Reading a nanobody interface with a YlxR domain protein

The target is a YlxR domain-containing protein from Mycoplasmatota: MNEKNKIPYTRKCIITNEIVNHELLIRFDYNKSKNEVNLDLDRTLKGRGCYMLLNVENWTKAKKTKALNRAFRTNVSKETYDKIDKIIQEVLNEQEKYKN

The starting binder is a nanobody: QVQLVESGGGLVQAGGTLKLSCAASGSISRFALVAWYRQAPGKQRELVASILGPGMTSYADSVKGRFTISKDNAENTLYLRMNSLKPEDTAVYYCKARSFSENDSAKYWGQGTQVTVSS

The predicted pose of the binder on its target:
């Protein structure tokens, strides 16, 4: 890739370790003062971020391996994972070509 | 409340190009998902293209390589550029904007614009 194709805002996917344009990733936010982890689809939250390529396989692995706990170095509750999962399932359903 | 208004539809020959616009009455950047759907007569409404977040695009297989979704946050407008149009693309095209929040996802639909592709 030549220099003019460099993307200054790249991030690593926490599951695949691929480094890609951050616009291709979903963002998770950690608010340290409140000890809250949230899905940040709109890119409006101000905490520390981690990023993932969104697909069923990666999210399944993220839940199974507690990838958010590792990325943010904090305990992320089952309730938080379930809340994020509900939203992610809605996003994935929205993007399906044919649904049920 | 946000209103979405589509424009740019019409009659075009197969192989032609159209650009659809969807003007929002409020800030489009506040929506995590913006999308184009279409509905052909006698068929269910289907997703055509979407943008998640700042730039994660997704396309139905039937339009990949021919259609391009884009948005302009400054103009609060969503676009669909449709190249190499086929008669099978004939449908009413709808724009949608959606936010995702805990138990309260706001969803807005436009009224639709007709696209007719003649052979």
């Amino acid at each position: 890739m030549n220099e003019k194709n460099k993307i200054p805002y790249t991030r690593k996917c926490i599951i695949t370790n691929e480094i890609v344009n951050h616009e291709l990733l979903i963002r998770f936010d950690y608010n340290k003062s409140k000890n809250e982890v949230n899905l940040d689809l709109d890119r409006t939250l101000k905490g520390r971020g981690c990023y993932m390529l969104l697909n069923v396989e990666n999210w399944t692995k993220a839940k199974k391996t507690k990838a958010l706990n590792r990325a943010f170095r904090t305990n992320v509750s089952k309730e938080t994972y379930d809340k994020i999962d509900k939203i992610i399932q809605e996003v994935l359903n929205e993007q399906e070509k044919y649904k049920n | 409340q946000v209103q979405l208004v589509e424009s740019g539809g019409g009659l075009v020959q197969a192989g032609g190009t159209l650009k659809l616009s969807c003007a929002a009455s409020g800030s489009i950047s506040r929506f995590a998902l913006v999308a184009w759907y279409r509905q052909a007569p006698g068929k269910q409404r289907e997703l055509v293209a979407s943008i998640l977040g700042p730039g994660m695009t997704s396309y139905a297989d039937s339009v990949k390589g021919r259609f391009t979704i884009s948005k302009d946050n400054a103009e609060n407008t969503l676009y669909l550029r449709m190249n190499s149009l086929k008669p099978e693309d004939t449908a009413v095209y709808y724009c949608k904007a959606r936010s995702f929040s805990e138990n309260d996802s706001a969803k807005y639909w436009g009224q639709g614009t007709q696209v007719t592709v003649s052979s």

The site joins a helical stretch of the target, including I87, E90, V91, E94 and Q95, to its residues E23 to I26 and the loop L41 to R43. Numbering runs sequentially along each chain, not by an antibody scheme. All structures and binding outcomes here are computed predictions, and none is measured. Each candidate mutates the binder and is compared with the parent sequence, the best design so far.

Does P54W, in CDR2, reduce the binder's predicted affinity? Yes, greatly. Proline rests against the target's E23 and R43. Tryptophan also reaches L25, I26 and L41 and hydrogen bonds to the target's backbone, but binder A32 loses its backbone hydrogen bond to target D42. The extra contacts may not make up for losing a compact, rigid residue.

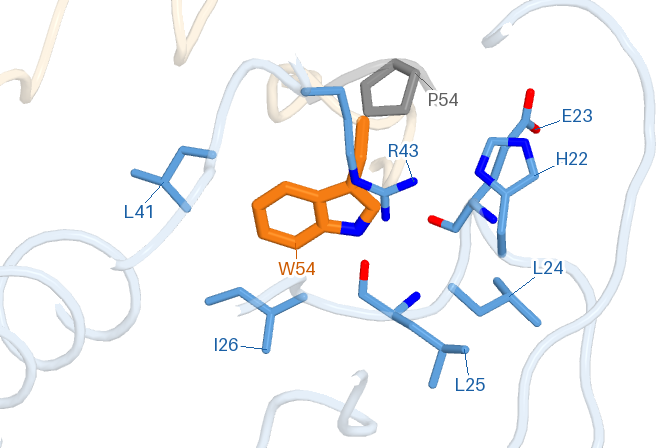
P54W near target E23, L25, I26 and R43, with the old side chain gray, the new one orange and target residues blue. Only one of the repeated predictions is pictured each time, with dashes for its possible hydrogen bonds; a bond that most other predictions lack is treated as absent in the text.

Is R30W, in CDR1, expected to weaken binding? Yes, it is. Arginine only grazes target D42, whereas tryptophan lies against D42 and R43 and makes a backbone hydrogen bond to D42. The binder shifts, its F31 takes over from A32 at target L41 and D42, and its Y37 loses a hydrogen bond to target E94, apparently a poor trade.

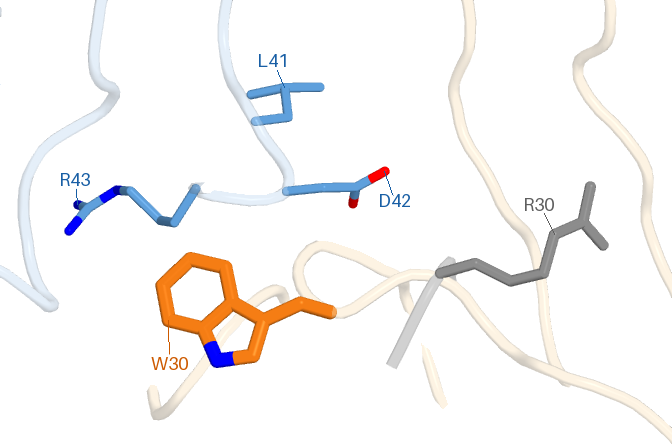
R30W near target D42 and R43, with the old binder overlaid on the new pose.

In what direction, if any, would G55K in CDR2 move predicted binding? It stays about level. Glycine hardly meets target E23, while lysine adds a salt bridge and a backbone hydrogen bond to it. Binder F100 and S101 also gain backbone hydrogen bonds to target D42. The contacts do not explain the lack of benefit, and the parent sequence stays.

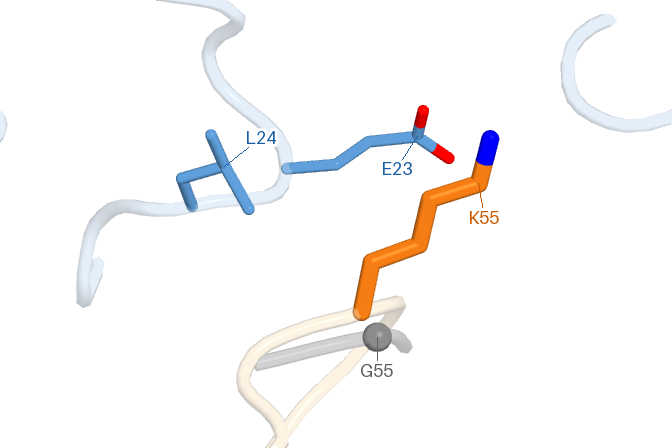
G55K beside target E23 and L24.

Is the variant with M56N in CDR2 and K96H in CDR3 predicted to hold on as well as before? No, far less well, and no reliable pose emerges. Methionine lies against the target's L24 and L25, and lysine forms a salt bridge with its E94. Asparagine is polar and histidine mostly uncharged, so either mutation could be responsible.

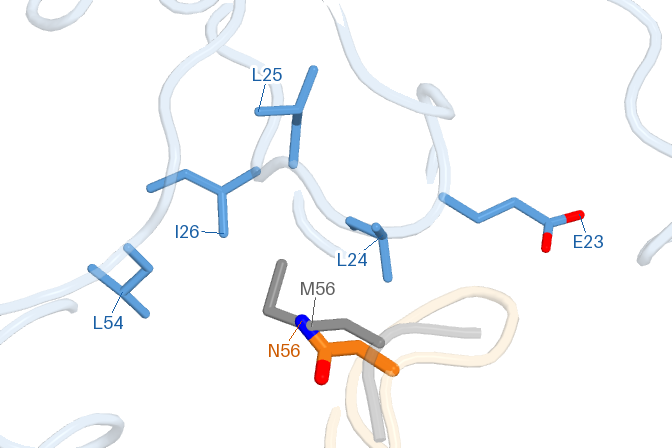
M56N near target L24, L25 and I26.

Does R98K, in CDR3, lower the computed affinity? Yes, sharply. Arginine bridges the target's E90 and E94, but lysine keeps only E94. The binder moves, losing its A32 contacts and Y37 hydrogen bond, and its R30 ends up near the like-charged target R43. Positive charge alone seems insufficient, probably because arginine's broad tip is what spans the glutamates.

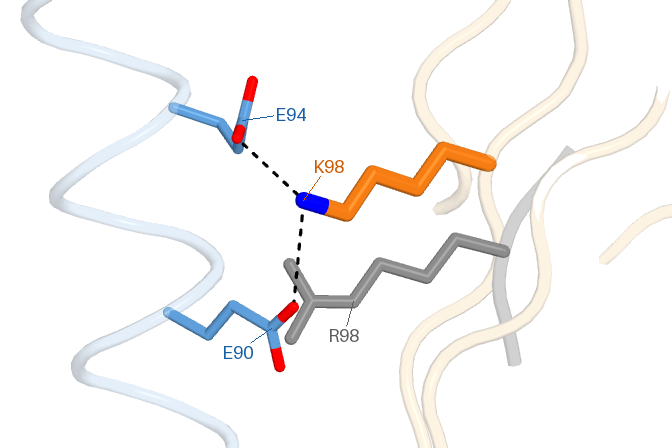
R98K beside target E90 and E94.

Does A32R, in CDR1, weaken modelled binding? Yes, it does. Alanine sits against target L41, with its backbone bonded to D42. Arginine trades these for a salt bridge with D42, and binder P54 loses touch with target E23. A long side chain may fit poorly here despite its complementary charge.

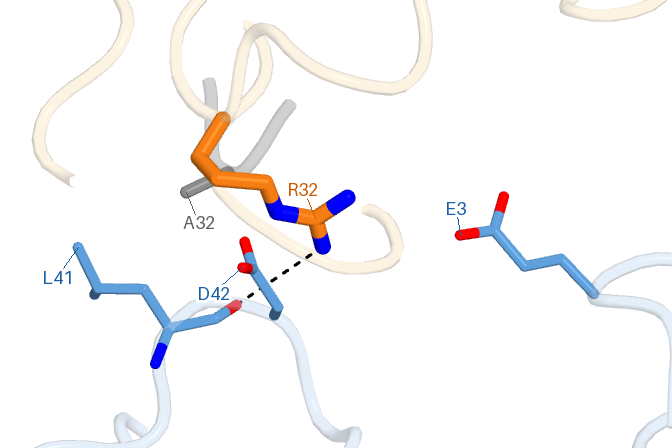
A32R near target L41 and D42.

Which way, if any, would G55M with R98W move predicted binding? Downward. Methionine settles against target E23, and tryptophan touches E94 without arginine's salt bridges. The pose changes, and binder K96 loses its own bridge to E94. The lost charge pairing is a plausible cause, though the mutations are not tested separately.

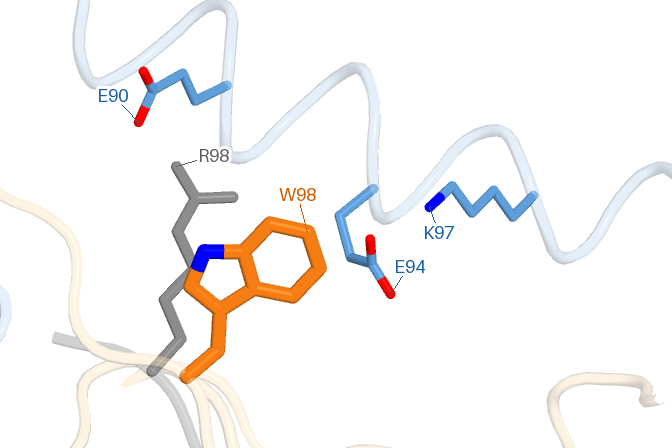
R98W near target E90, E94 and K97.

Is the F100I variant, altered in CDR3, expected to grip as well as before? No, much less well. Phenylalanine nestles among the target's L41, I87, E90 and V91, while isoleucine yields no trustworthy pose. It is hydrophobic too, but presumably too short and branched to replace the ring.

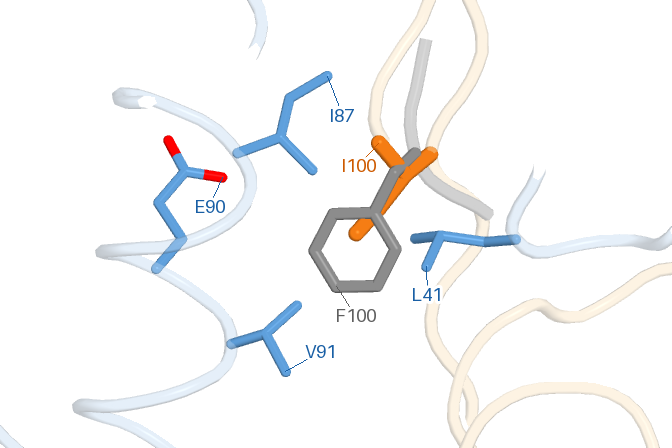
F100I near target L41, I87, E90 and V91.

Do S50A and S58V, together in CDR2, reduce predicted affinity? Yes, they do. The serines only brush target Q95, and their replacements lean on target Y98 in a shifted pose. Binder L52 leaves target V91, and the hydrogen bonds from binder A32 to D42 and Y37 to E94 disappear. The new contacts seem to come at the expense of established ones.

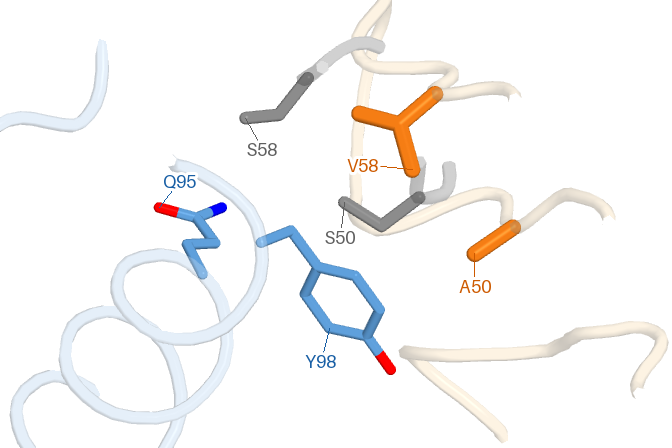
S50A and S58V near target Q95 and Y98.

Is G53M, in CDR2, predicted to weaken binding? Yes, it is. Glycine scarcely reaches target L41, while methionine presses on L25 and I26. The binder is displaced, its A32 losing the bond to target D42 and its P54 leaving E23, which suggests little room for bulk here.

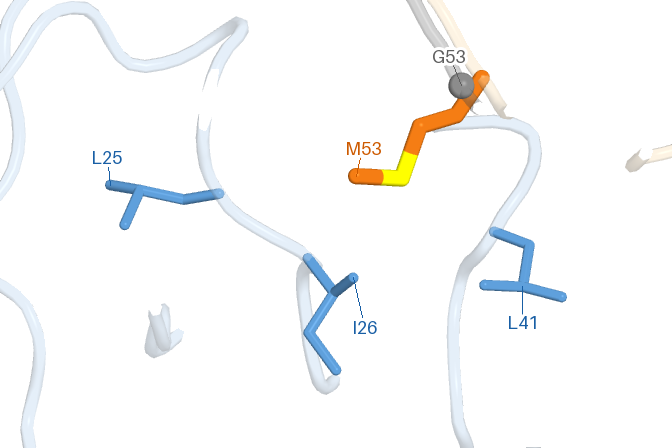
G53M near target L25, I26 and L41.

In what direction, if any, would M56I with S58V move computed binding? Upward. Isoleucine keeps methionine's contacts with target L24 and L25 and adds I26, while valine sits against Q95, which serine only skims. Closer nonpolar packing is a likely reason, though neither mutation can take the credit alone. Both enter the parent sequence.

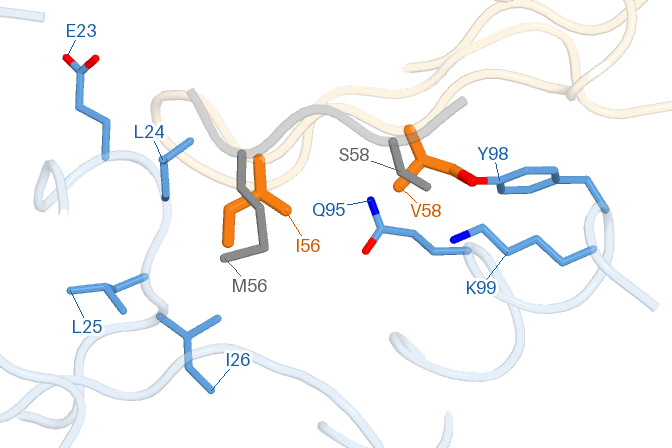
M56I and S58V near target L24, L25, I26 and Q95.

Does the F100G variant hold on as well in the prediction? No, far less well. Without the ring, the contacts with target L41, I87, E90 and V91 vanish, and glycine just grazes D42 in an altered pose. This suggests that the ring anchors the binder.

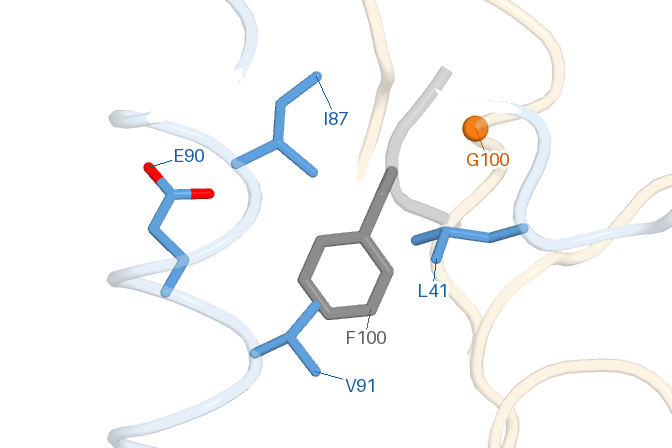
F100G near target L41, I87, E90 and V91.

Does G55P reduce the expected affinity? Yes, severely. Glycine has only slight contact with target E23 and L24, yet proline leaves no dependable pose. Since lysine is tolerated here, the likely problem is proline's restricted backbone, directly after binder P54.

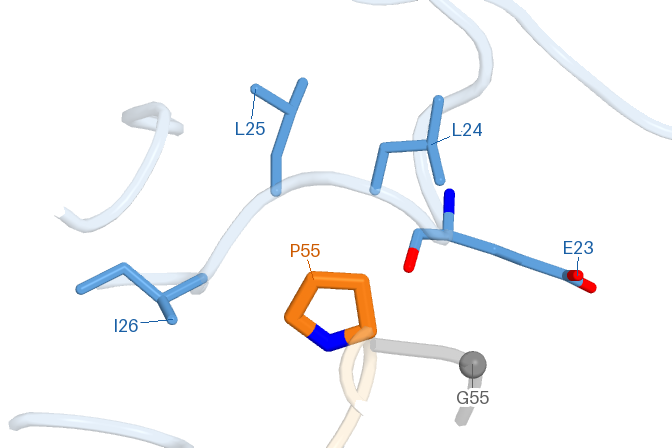
G55P near target E23 and L24.

Does I56V weaken predicted binding? Yes, by a wide margin. Isoleucine covers target L24, L25 and I26, whereas valine gives no convincing pose. It is only one carbon smaller, but may lack the reach that isoleucine and methionine have.

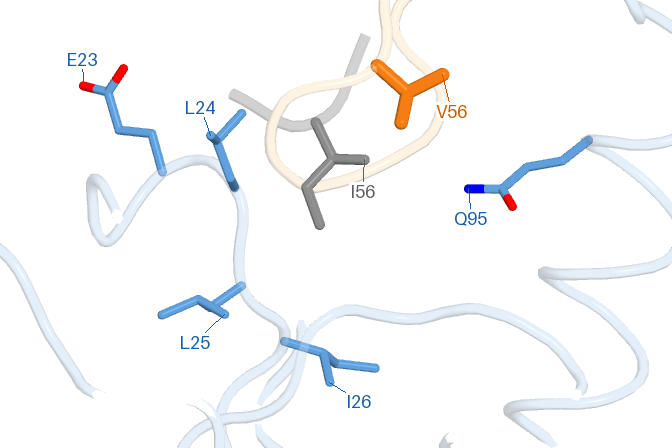
I56V near target L24, L25 and I26.

Which way, if any, would F100Q move modelled binding? Steeply downward. Glutamine hydrogen bonds to the backbone of target L39 and L41 as the binder repositions, giving up phenylalanine's packing around I87 and V91. Polar bonds appear to be a poor substitute on this largely hydrophobic patch.

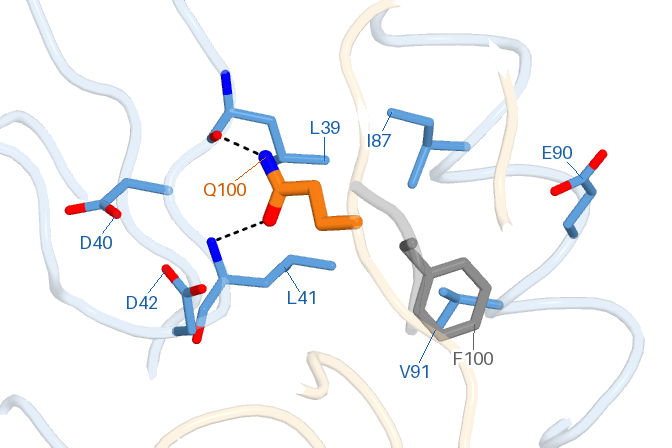
F100Q near target L39, L41, I87 and V91.

Is the A32S variant predicted to hold the target as well as before? Yes, and even better. In this parent sequence, alanine simply rests on target L41. Serine keeps that contact and adds a hydrogen bond to D42, probably because it is polar yet, unlike arginine, small enough to stay in place. A32S joins the parent sequence.

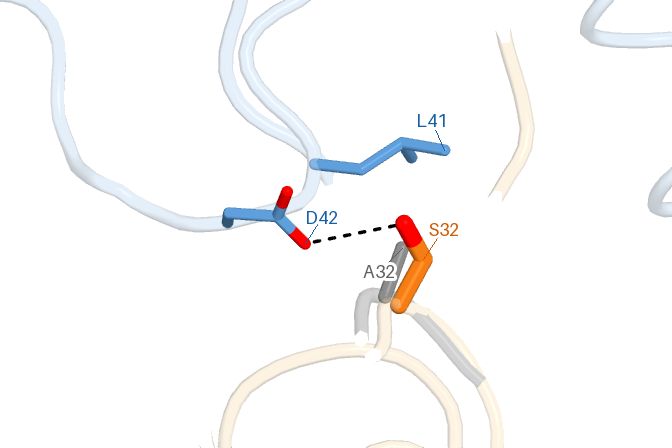
A32S beside target L41 and D42.

Does F100Y reduce predicted affinity? Yes, though less drastically than the other replacements at this position. Tyrosine touches the same target residues as phenylalanine, L41, I87, E90 and V91, so the contacts do not explain the drop. Its hydroxyl may be costly to bury.

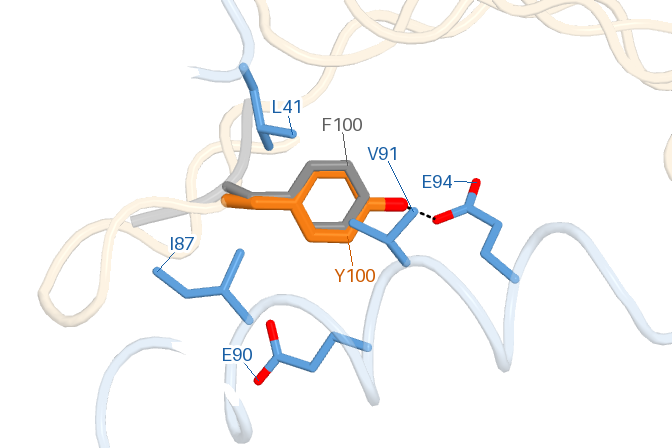
F100Y near target L41, I87, E90 and V91.

The best design overall carries A32S, M56I and S58V, and is predicted to bind far better than the start, with a confidently modelled interface: QVQLVESGGGLVQAGGTLKLSCAASGSISRFSLVAWYRQAPGKQRELVASILGPGITVYADSVKGRFTISKDNAENTLYLRMNSLKPEDTAVYYCKARSFSENDSAKYWGQGTQVTVSS

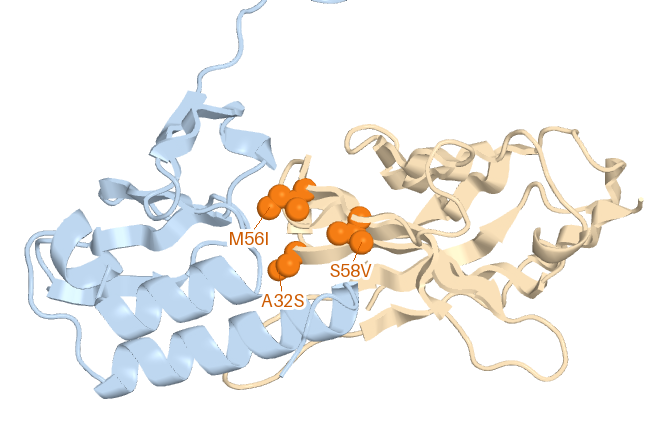
The final complex, with the target pale blue, the binder pale orange and the side chains that differ from the start as orange spheres.

For this target, the predictions favor phenylalanine at binder position 100, set among the target's L41, I87 and V91. They favor arginine at binder 98 to span target E90 and E94, with binder K96 and Y37 also engaging E94. Binder position 56 suits a sufficiently long hydrophobic side chain against target L24 and L25, with isoleucine doing best in the company of binder V58 on target Q95. Position 32 suits a small serine that touches target L41 and bonds to D42. The final model also has binder S50 hydrogen bonded to target Q95 and binder E102 paired with target K83, though neither is tested alone.

The predictions disfavor bulky replacements at binder positions 30, 32, 53 and 54, proline at 55, valine at 56, lysine at 98 and every tested substitute for F100. New contacts that displace established ones tend to lower predicted binding, while the gains come from modest changes that keep the pose.